Interviewer: What is the target, and where does the binder sit on it?

Designer: It is a ubiquitin-associated-like domain-containing protein from an unclassified Bacteroides, possibly just one domain of it. A 63-residue, three-helix minibinder lies across helices and loops that carry aromatic and acidic side chains. All structures and outcomes here are computed, with changes in binding judged from predicted interfaces and never measured.

Interviewer: The target sequence is MEYLEEIKILRKKIPIGINQAEKLLVESAGNVAEAESRFKKNLINTFMQKQSLNTEQAVQYLEAANYDLGVAIQNFEMDTHSITKLCLLKNKNKEDALDKVLHAIHEKYAFDFWLCWEKECPQISSIEYPFVVLMEWINYESWEGDIVLSPAVVQACQVLKMNRMADILNHTINRSKEVENIWEDDMYISLNEVFLKHRSELIDTLYEYVKENMREFP

The starting binder is GKTPEEIIQEFREKRAAAKEAFNQSADKPQEKLAAELYVLRQDLIRQLSPYFTENEIRDKANA

In silico complex, binder last:
Amino acid sequence: MEYLEEIKILRKKIPIGINQAEKLLVESAGNVAEAESRFKKNLINTFMQKQSLNTEQAVQYLEAANYDLGVAIQNFEMDTHSITKLCLLKNKNKEDALDKVLHAIHEKYAFDFWLCWEKECPQISSIEYPFVVLMEWINYESWEGDIVLSPAVVQACQVLKMNRMADILNHTINRSKEVENIWEDDMYISLNEVFLKHRSELIDTLYEYVKENMREFP
Amino acid sequence: GKTPEEIIQEFREKRAAAKEAFNQSADKPQEKLAAELYVLRQDLIRQLSPYFTENEIRDKANA
Repeated sequence: MEYLEEIKILRKKIPIGINQAEKLLVESAGNVAEAESRFKKNLINTFMQKQSLNTEQAVQYLEAANYDLGVAIQNFEMDTHSITKLCLLKNKNKEDALDKVLHAIHEKYAFDFWLCWEKECPQISSIEYPFVVLMEWINYESWEGDIVLSPAVVQACQVLKMNRMADILNHTINRSKEVENIWEDDMYISLNEVFLKHRSELIDTLYEYVKENMREFP
Repeated sequence: GKTPEEIIQEFREKRAAAKEAFNQSADKPQEKLAAELYVLRQDLIRQLSPYFTENEIRDKANA
């Protein structure tokens, strides 16, 4: 390993790995100041490209983080991204991301949908509320194996332009008042099959709805 | 005290009773039923969380 002493000097100044330090020192003919300058320039360019920053912003965040790229990225994300945006960016699975958004709404309003169903909801916005209703609907089915026949869900479906689902659900709500056991009725069974068939599409629709209305979420 | 199996069986019995009461009601109050089942679910999870994950509790309750 060439430039052992220069590597020690460089690693005291910046958070650079041994192999990267050797590479930059070889390219800089042992010049520590040049190697340091190249390291910083490379990080600035990487950060600008990853986060679509201008040079001034990138330098500001990197200097505050002592040129630790991971820390700079984290600080920038926390300064520029809502809780909801971070939920969507940090969670590869769409449903997991949406469930974390639901929890953020619960925390923001100190709210639990099923415990508050008979009371006026807290000040959840008219944009957030259909999302909450539909996520609680999905989560209920995941746990109980049944779907809730709720007029609130009909209205939420209509807001999201899922009018066919809203119509089928509304008809099943009316049917449930005519029969002894709705869960054994053919209309309910058909609705449940439609729900399960289109569940991923519903998740996709909710995901896009959150993206389109990001400013209205936590 | 109660074993996890006894706790799960009590949950199942309470859930079945809530669904039967719903079936006998004139109004079929879906949100009321959902809220009652949610409370039962939360109580089950609270009691079994020392032993199992939420997914495991759900699988056992619905087995």

How do they meet?

Designer: The binder's second helix lies along the target's W114, W117, Y140, W143 and W183. From the first helix, R15 and K19 form salt bridges to the target's E144 and D146, while the third helix reaches W143.

Interviewer: What does Q24L/E54D do to the binder?

Designer: Predicted binding is essentially unchanged. Position 24, in the first helix, makes no lasting contact as glutamine or leucine. Position 54, in the third, only grazes the target's W143 with either acid. The starting design remains the current lead.

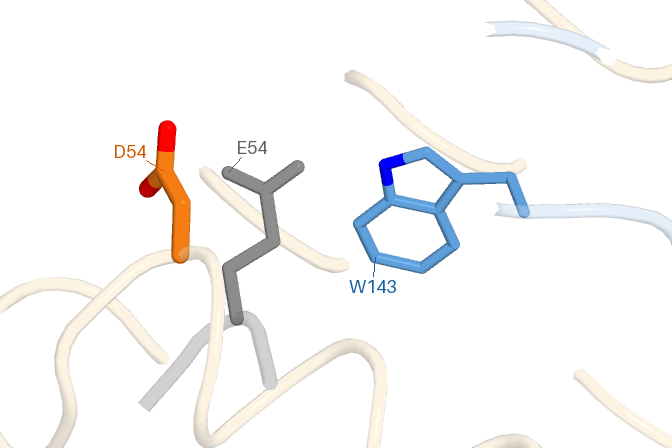
E54D beside the target's W143, with the old side chain gray, the new one orange and target residues blue. Dashes in these pictures mark polar contacts in a single prediction; a bond that most other predictions lack is treated as absent in the text.

Interviewer: And F11M, in the first helix?

Designer: It ranks about the same. Neither phenylalanine nor methionine holds a contact with the target here. The binder's N23 gains a hydrogen bond to the target's W183, and its E54 and I57 settle against W143, but to no net benefit, so F11 stays.

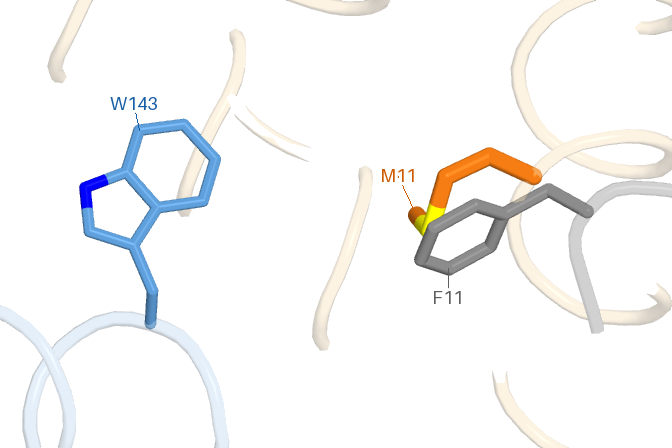
F11M, shown with the target's W143.

Interviewer: What about R12K?

Designer: The predicted effect is neutral. This first-helix swap preserves the positive charge, and neither side chain engages the target. It is not kept.

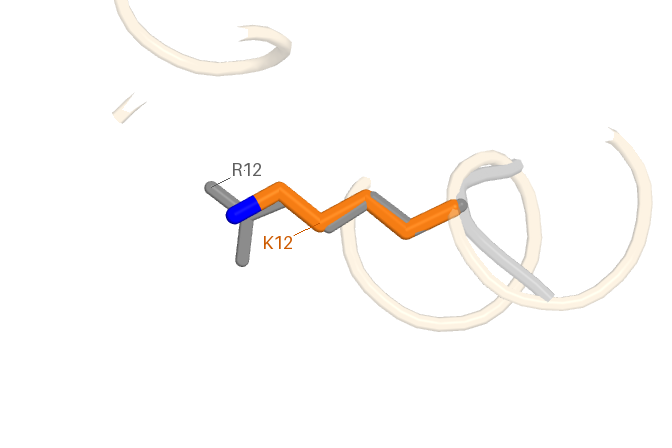
R12K, with the old binder laid onto the new pose and no target residue near enough to draw.

Interviewer: How does V39L fare, in the second helix?

Designer: Predicted binding holds level. Valine only brushes the target's L115, whereas the longer leucine rests against it. That added hydrophobic contact seems to count for little, and the current lead stands.

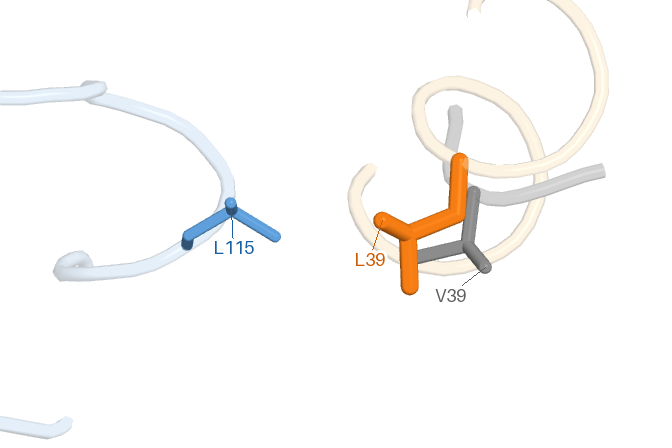
V39L next to the target's L115.

Interviewer: What happens with Y38R/R41L?

Designer: The pair is predicted to destabilize the complex. The binder's Y38 hydrogen-bonds to the target's D112 and lies against both D112 and W114. Arginine might seem a natural partner for an aspartate, but it retains only the W114 contact. Leucine at 41 still meets W143, as arginine did. Nearby in the second helix, A34 loses the target's Y140 and L37 loses E144. Either swap could be responsible, and both are dropped.

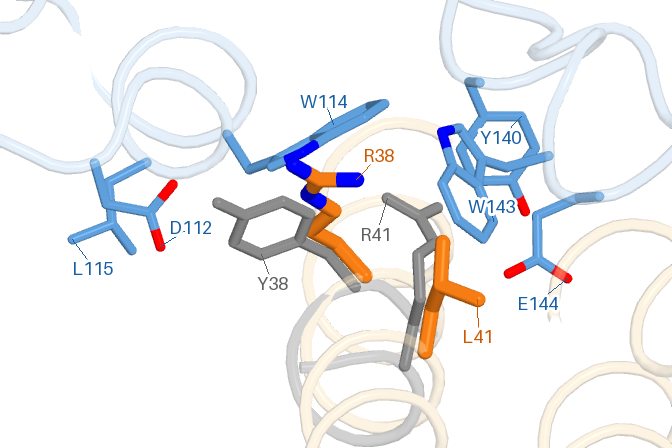
Y38R/R41L among the target's D112, W114, Y140 and W143.

Interviewer: And R41M/R58A?

Designer: This design ranks alongside the current lead without replacing it. Methionine at 41 leaves the target's W143 for E144, while alanine at 58, in the third helix, still touches W143. The binder loses R15's salt bridge and L37's contacts with Y140 and E144, but gains a hydrogen bond from A34's backbone to Y140 and packing between E54 and W143. These may roughly cancel.

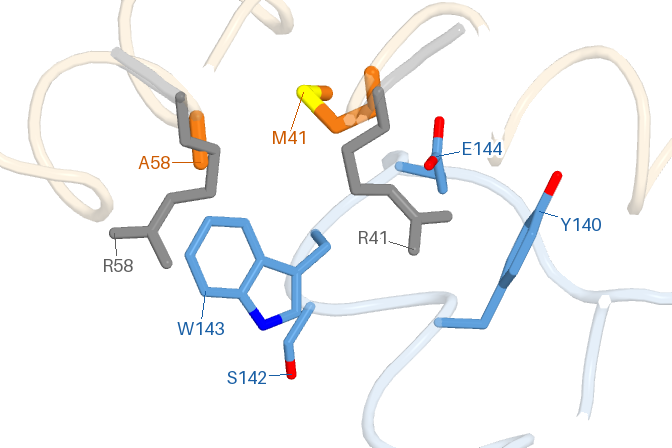
R41M/R58A with the target's Y140, S142, W143 and E144.

Interviewer: What comes of A35F?

Designer: Predicted binding is weaker. The small alanine in the second helix sits against the target's W114, but phenylalanine contacts L115 instead. A rigid ring may fit poorly so close to the tryptophan, and alanine stays.

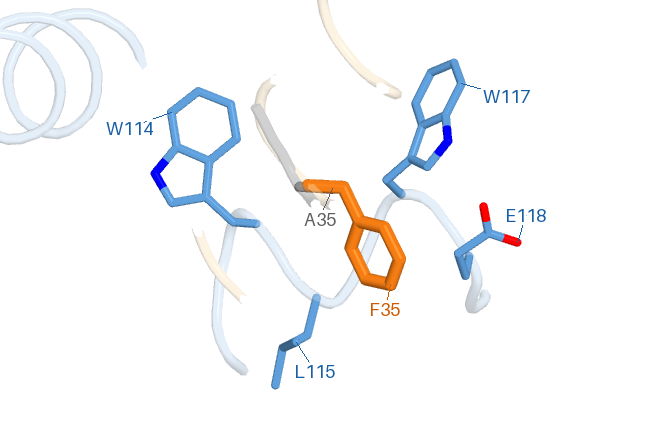
A35F near the target's W114, L115 and W117.

Interviewer: What does R41M do by itself?

Designer: It ranks worse and is set aside. Methionine again trades the target's W143 for E144, and the binder's R15 again loses its salt bridge. Q30 also gives up its hydrogen bond to the target's L149, finding S176 instead. Arginine's long, charged side chain probably suits the tryptophan face better. The comparison suggests that R58A offsets this cost in the paired design.

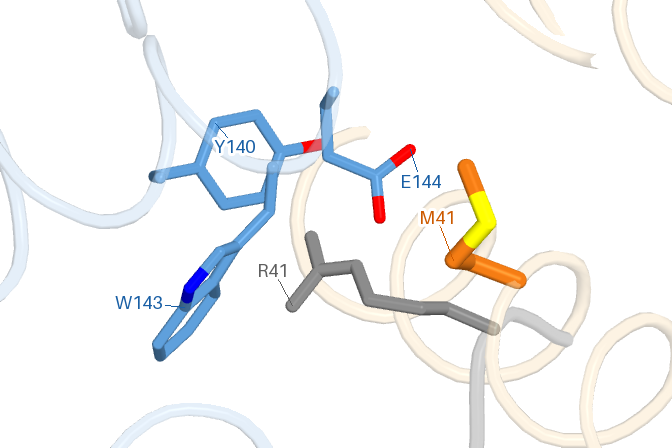
R41M with the target's Y140, W143 and E144.

Interviewer: How about R15Y?

Designer: The predicted effect is negative. Tyrosine touches the target's E144 and hydrogen-bonds to it, but cannot reproduce arginine's salt bridge. The binder's L37 also loses E144, and Q30 loses its hydrogen bond to L149. A positive charge likely suits this acidic spot better, and R15 is retained.

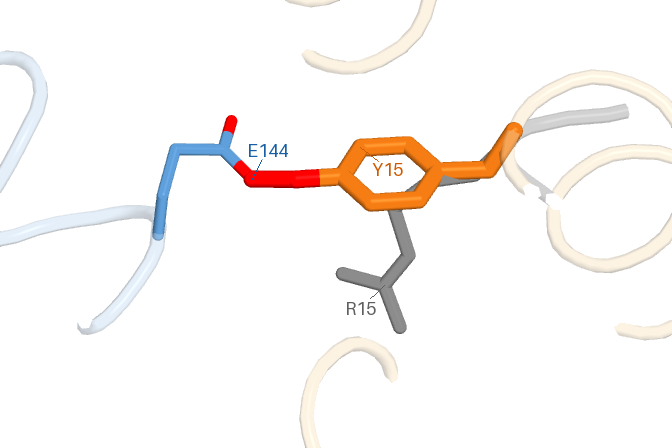
R15Y facing the target's E144.

Interviewer: And Y38M/N62I?

Designer: Predicted binding is reduced. Methionine at 38 moves to the target's Y140, abandoning D112 and W114. Isoleucine at 62, in the third helix, touches W143, but its side chain cannot make asparagine's hydrogen bond to that residue's backbone. Each swap removes a hydrogen bond, so the cost cannot be assigned to one. Neither is kept.

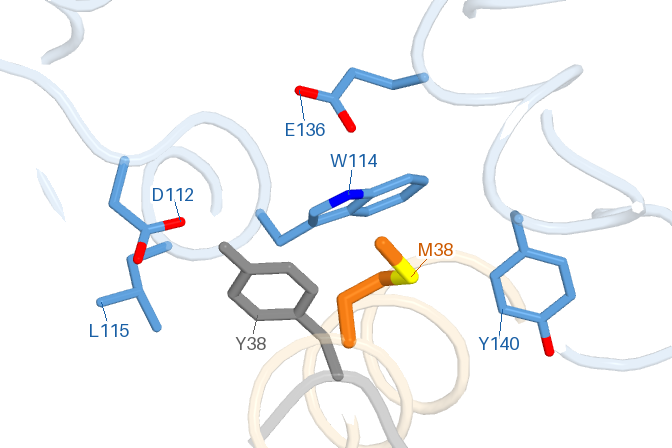
Y38M with the target's D112, W114 and Y140.

Interviewer: What does Q30M do?

Designer: It is predicted to stabilize the complex. Glutamine, at the start of the second helix, touches the target's L149 and hydrogen-bonds to its backbone. Methionine forfeits that bond but nestles among V148, L149, I182 and W183. A flexible, nonpolar side chain plausibly fills this hydrophobic pocket better. Elsewhere, the binder's R15 gains a hydrogen bond to the backbone of W143, P29 meets W117 and R58 meets S142. This becomes the current lead.

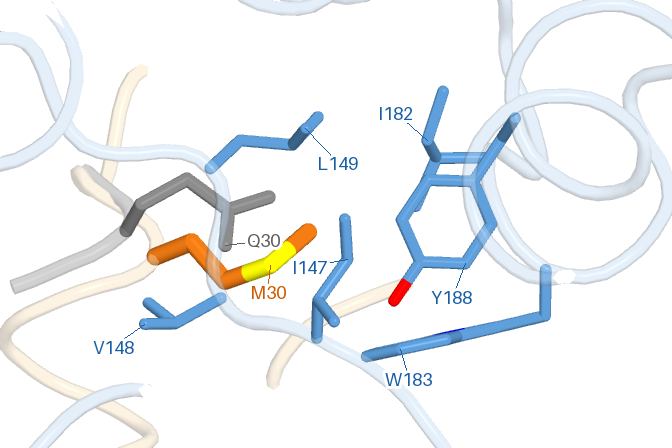
Q30M amid the target's V148, L149, I182 and W183.

Interviewer: With M30 in place, what about F22H/Q47R?

Designer: It ranks better, though the contacts do not explain why. Phenylalanine at 22, in the first helix, leans on the target's W183, which histidine only skims. Position 47, in the second helix, has no persistent contact before or after. Added positive charge could suit an acidic target, but that is conjecture. Both swaps join the current lead, with neither earning separate credit.

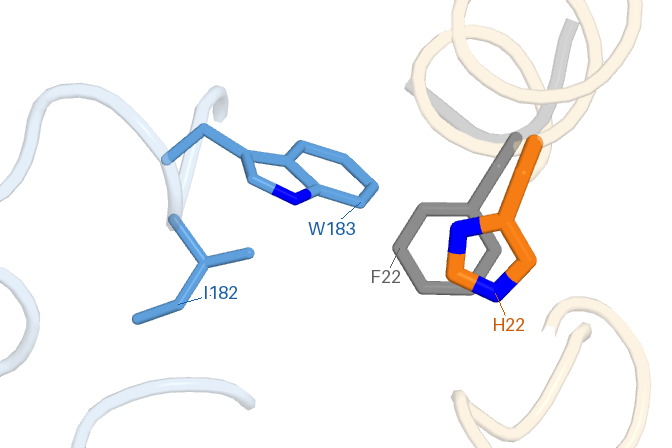
F22H beside the target's I182 and W183.

Interviewer: What is the result of E31K/R58Y?

Designer: Predicted binding is far weaker. The binder's E31 lies against the target's W114, W117 and S150 and hydrogen-bonds to S150, whereas lysine keeps only W117. Tyrosine at 58 holds W143 but loses S142. In the first helix, R15 and K19 both lose salt bridges to E144, and R15 loses its hydrogen bond to W143. Such widespread losses suggest a shifted binder, though either swap might cause that. The current lead stays.

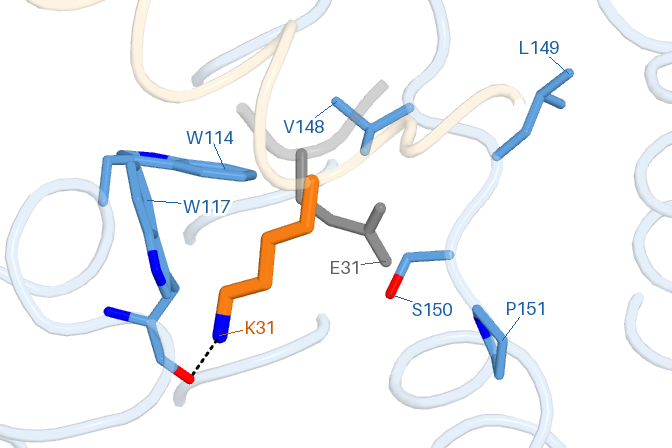
E31K with the target's W114, W117 and S150.

Interviewer: And K19R/N23R, in the first helix?

Designer: Predicted binding is improved. In the current lead, K19 pairs with the target's E144, but arginine's broad charged group bridges both E144 and D146. N23 is only loosely near E180, N181 and W183, while arginine rests on W183, perhaps drawn to its aromatic face. The binder's R15 now touches E144 without a salt bridge, and E31 loses W114. Either arginine or both may supply the gain, and the pair is carried forward.

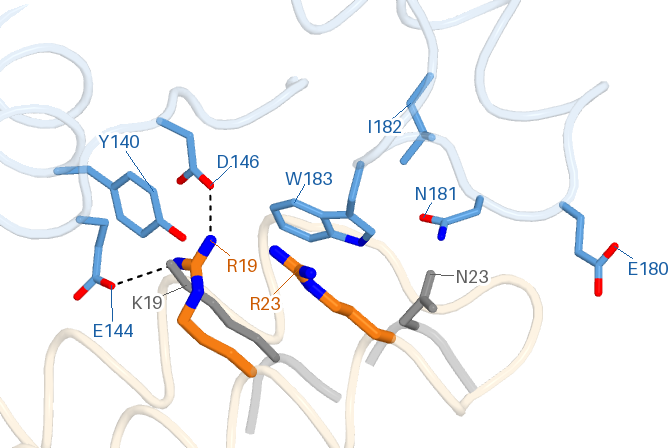
K19R/N23R with the target's E144, D146 and W183.

Interviewer: How does A35L compare?

Designer: It ranks about level with the current lead. Alanine now only grazes the target's W114, L115 and W117. Leucine makes firmer contact with L115, and the binder's E31 regains W114. Leucine seems tolerated where phenylalanine was not, although the surrounding binder has changed too. It is not adopted.

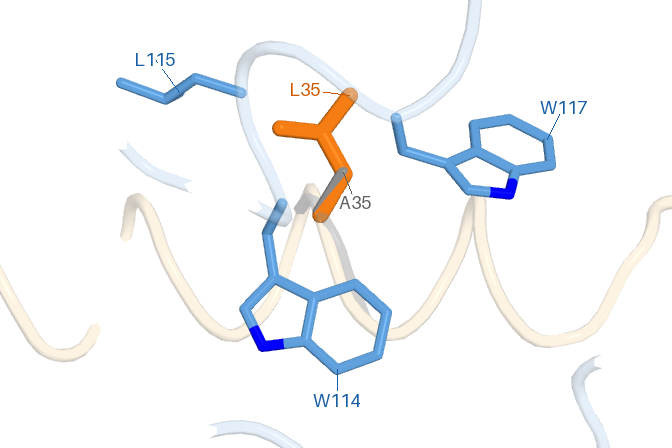
A35L near the target's W114, L115 and W117.

Interviewer: Which design is best overall?

Designer: The one carrying K19R/F22H/N23R/Q30M/Q47R. It ranks far better than the start, and its interface is predicted with confidence. Its sequence is GKTPEEIIQEFREKRAAAREAHRQSADKPMEKLAAELYVLRQDLIRRLSPYFTENEIRDKANA

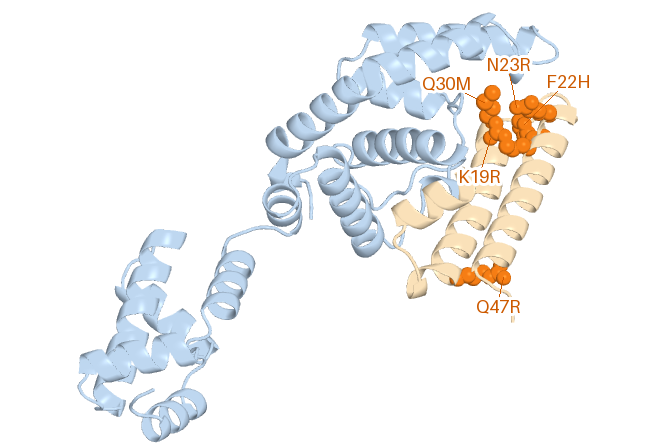
The whole final complex, with the target pale blue, the binder pale orange and side chains that differ from the start as orange spheres.

Interviewer: So what does this target want from a binder?

Designer: The predictions favor a flexible hydrophobic residue at binder position 30, where methionine finally reaches the target's V148, L149, I182, W183 and Y188. They favor positive charge near E144 and D146, supplied by R15 and R19, with R23 against W183, though 19 and 23 are only assessed together.

Along the second helix, L33, A34 and L37 cover the target's W183, W114 and Y140, while R41, L44 and I45 gather around W143. None of those nonpolar residues is varied, so their role rests on contacts alone. Hydrogen bonds from the binder's E31 to S150, Y38 to D112 and N62 to the backbone of W143 look worth preserving, though that evidence comes from paired swaps.

The predictions argue against phenylalanine at 35, tyrosine at 15, methionine at 41 on its own, and especially E31K with R58Y. Extra packing against the target's L115 offers no clear gain.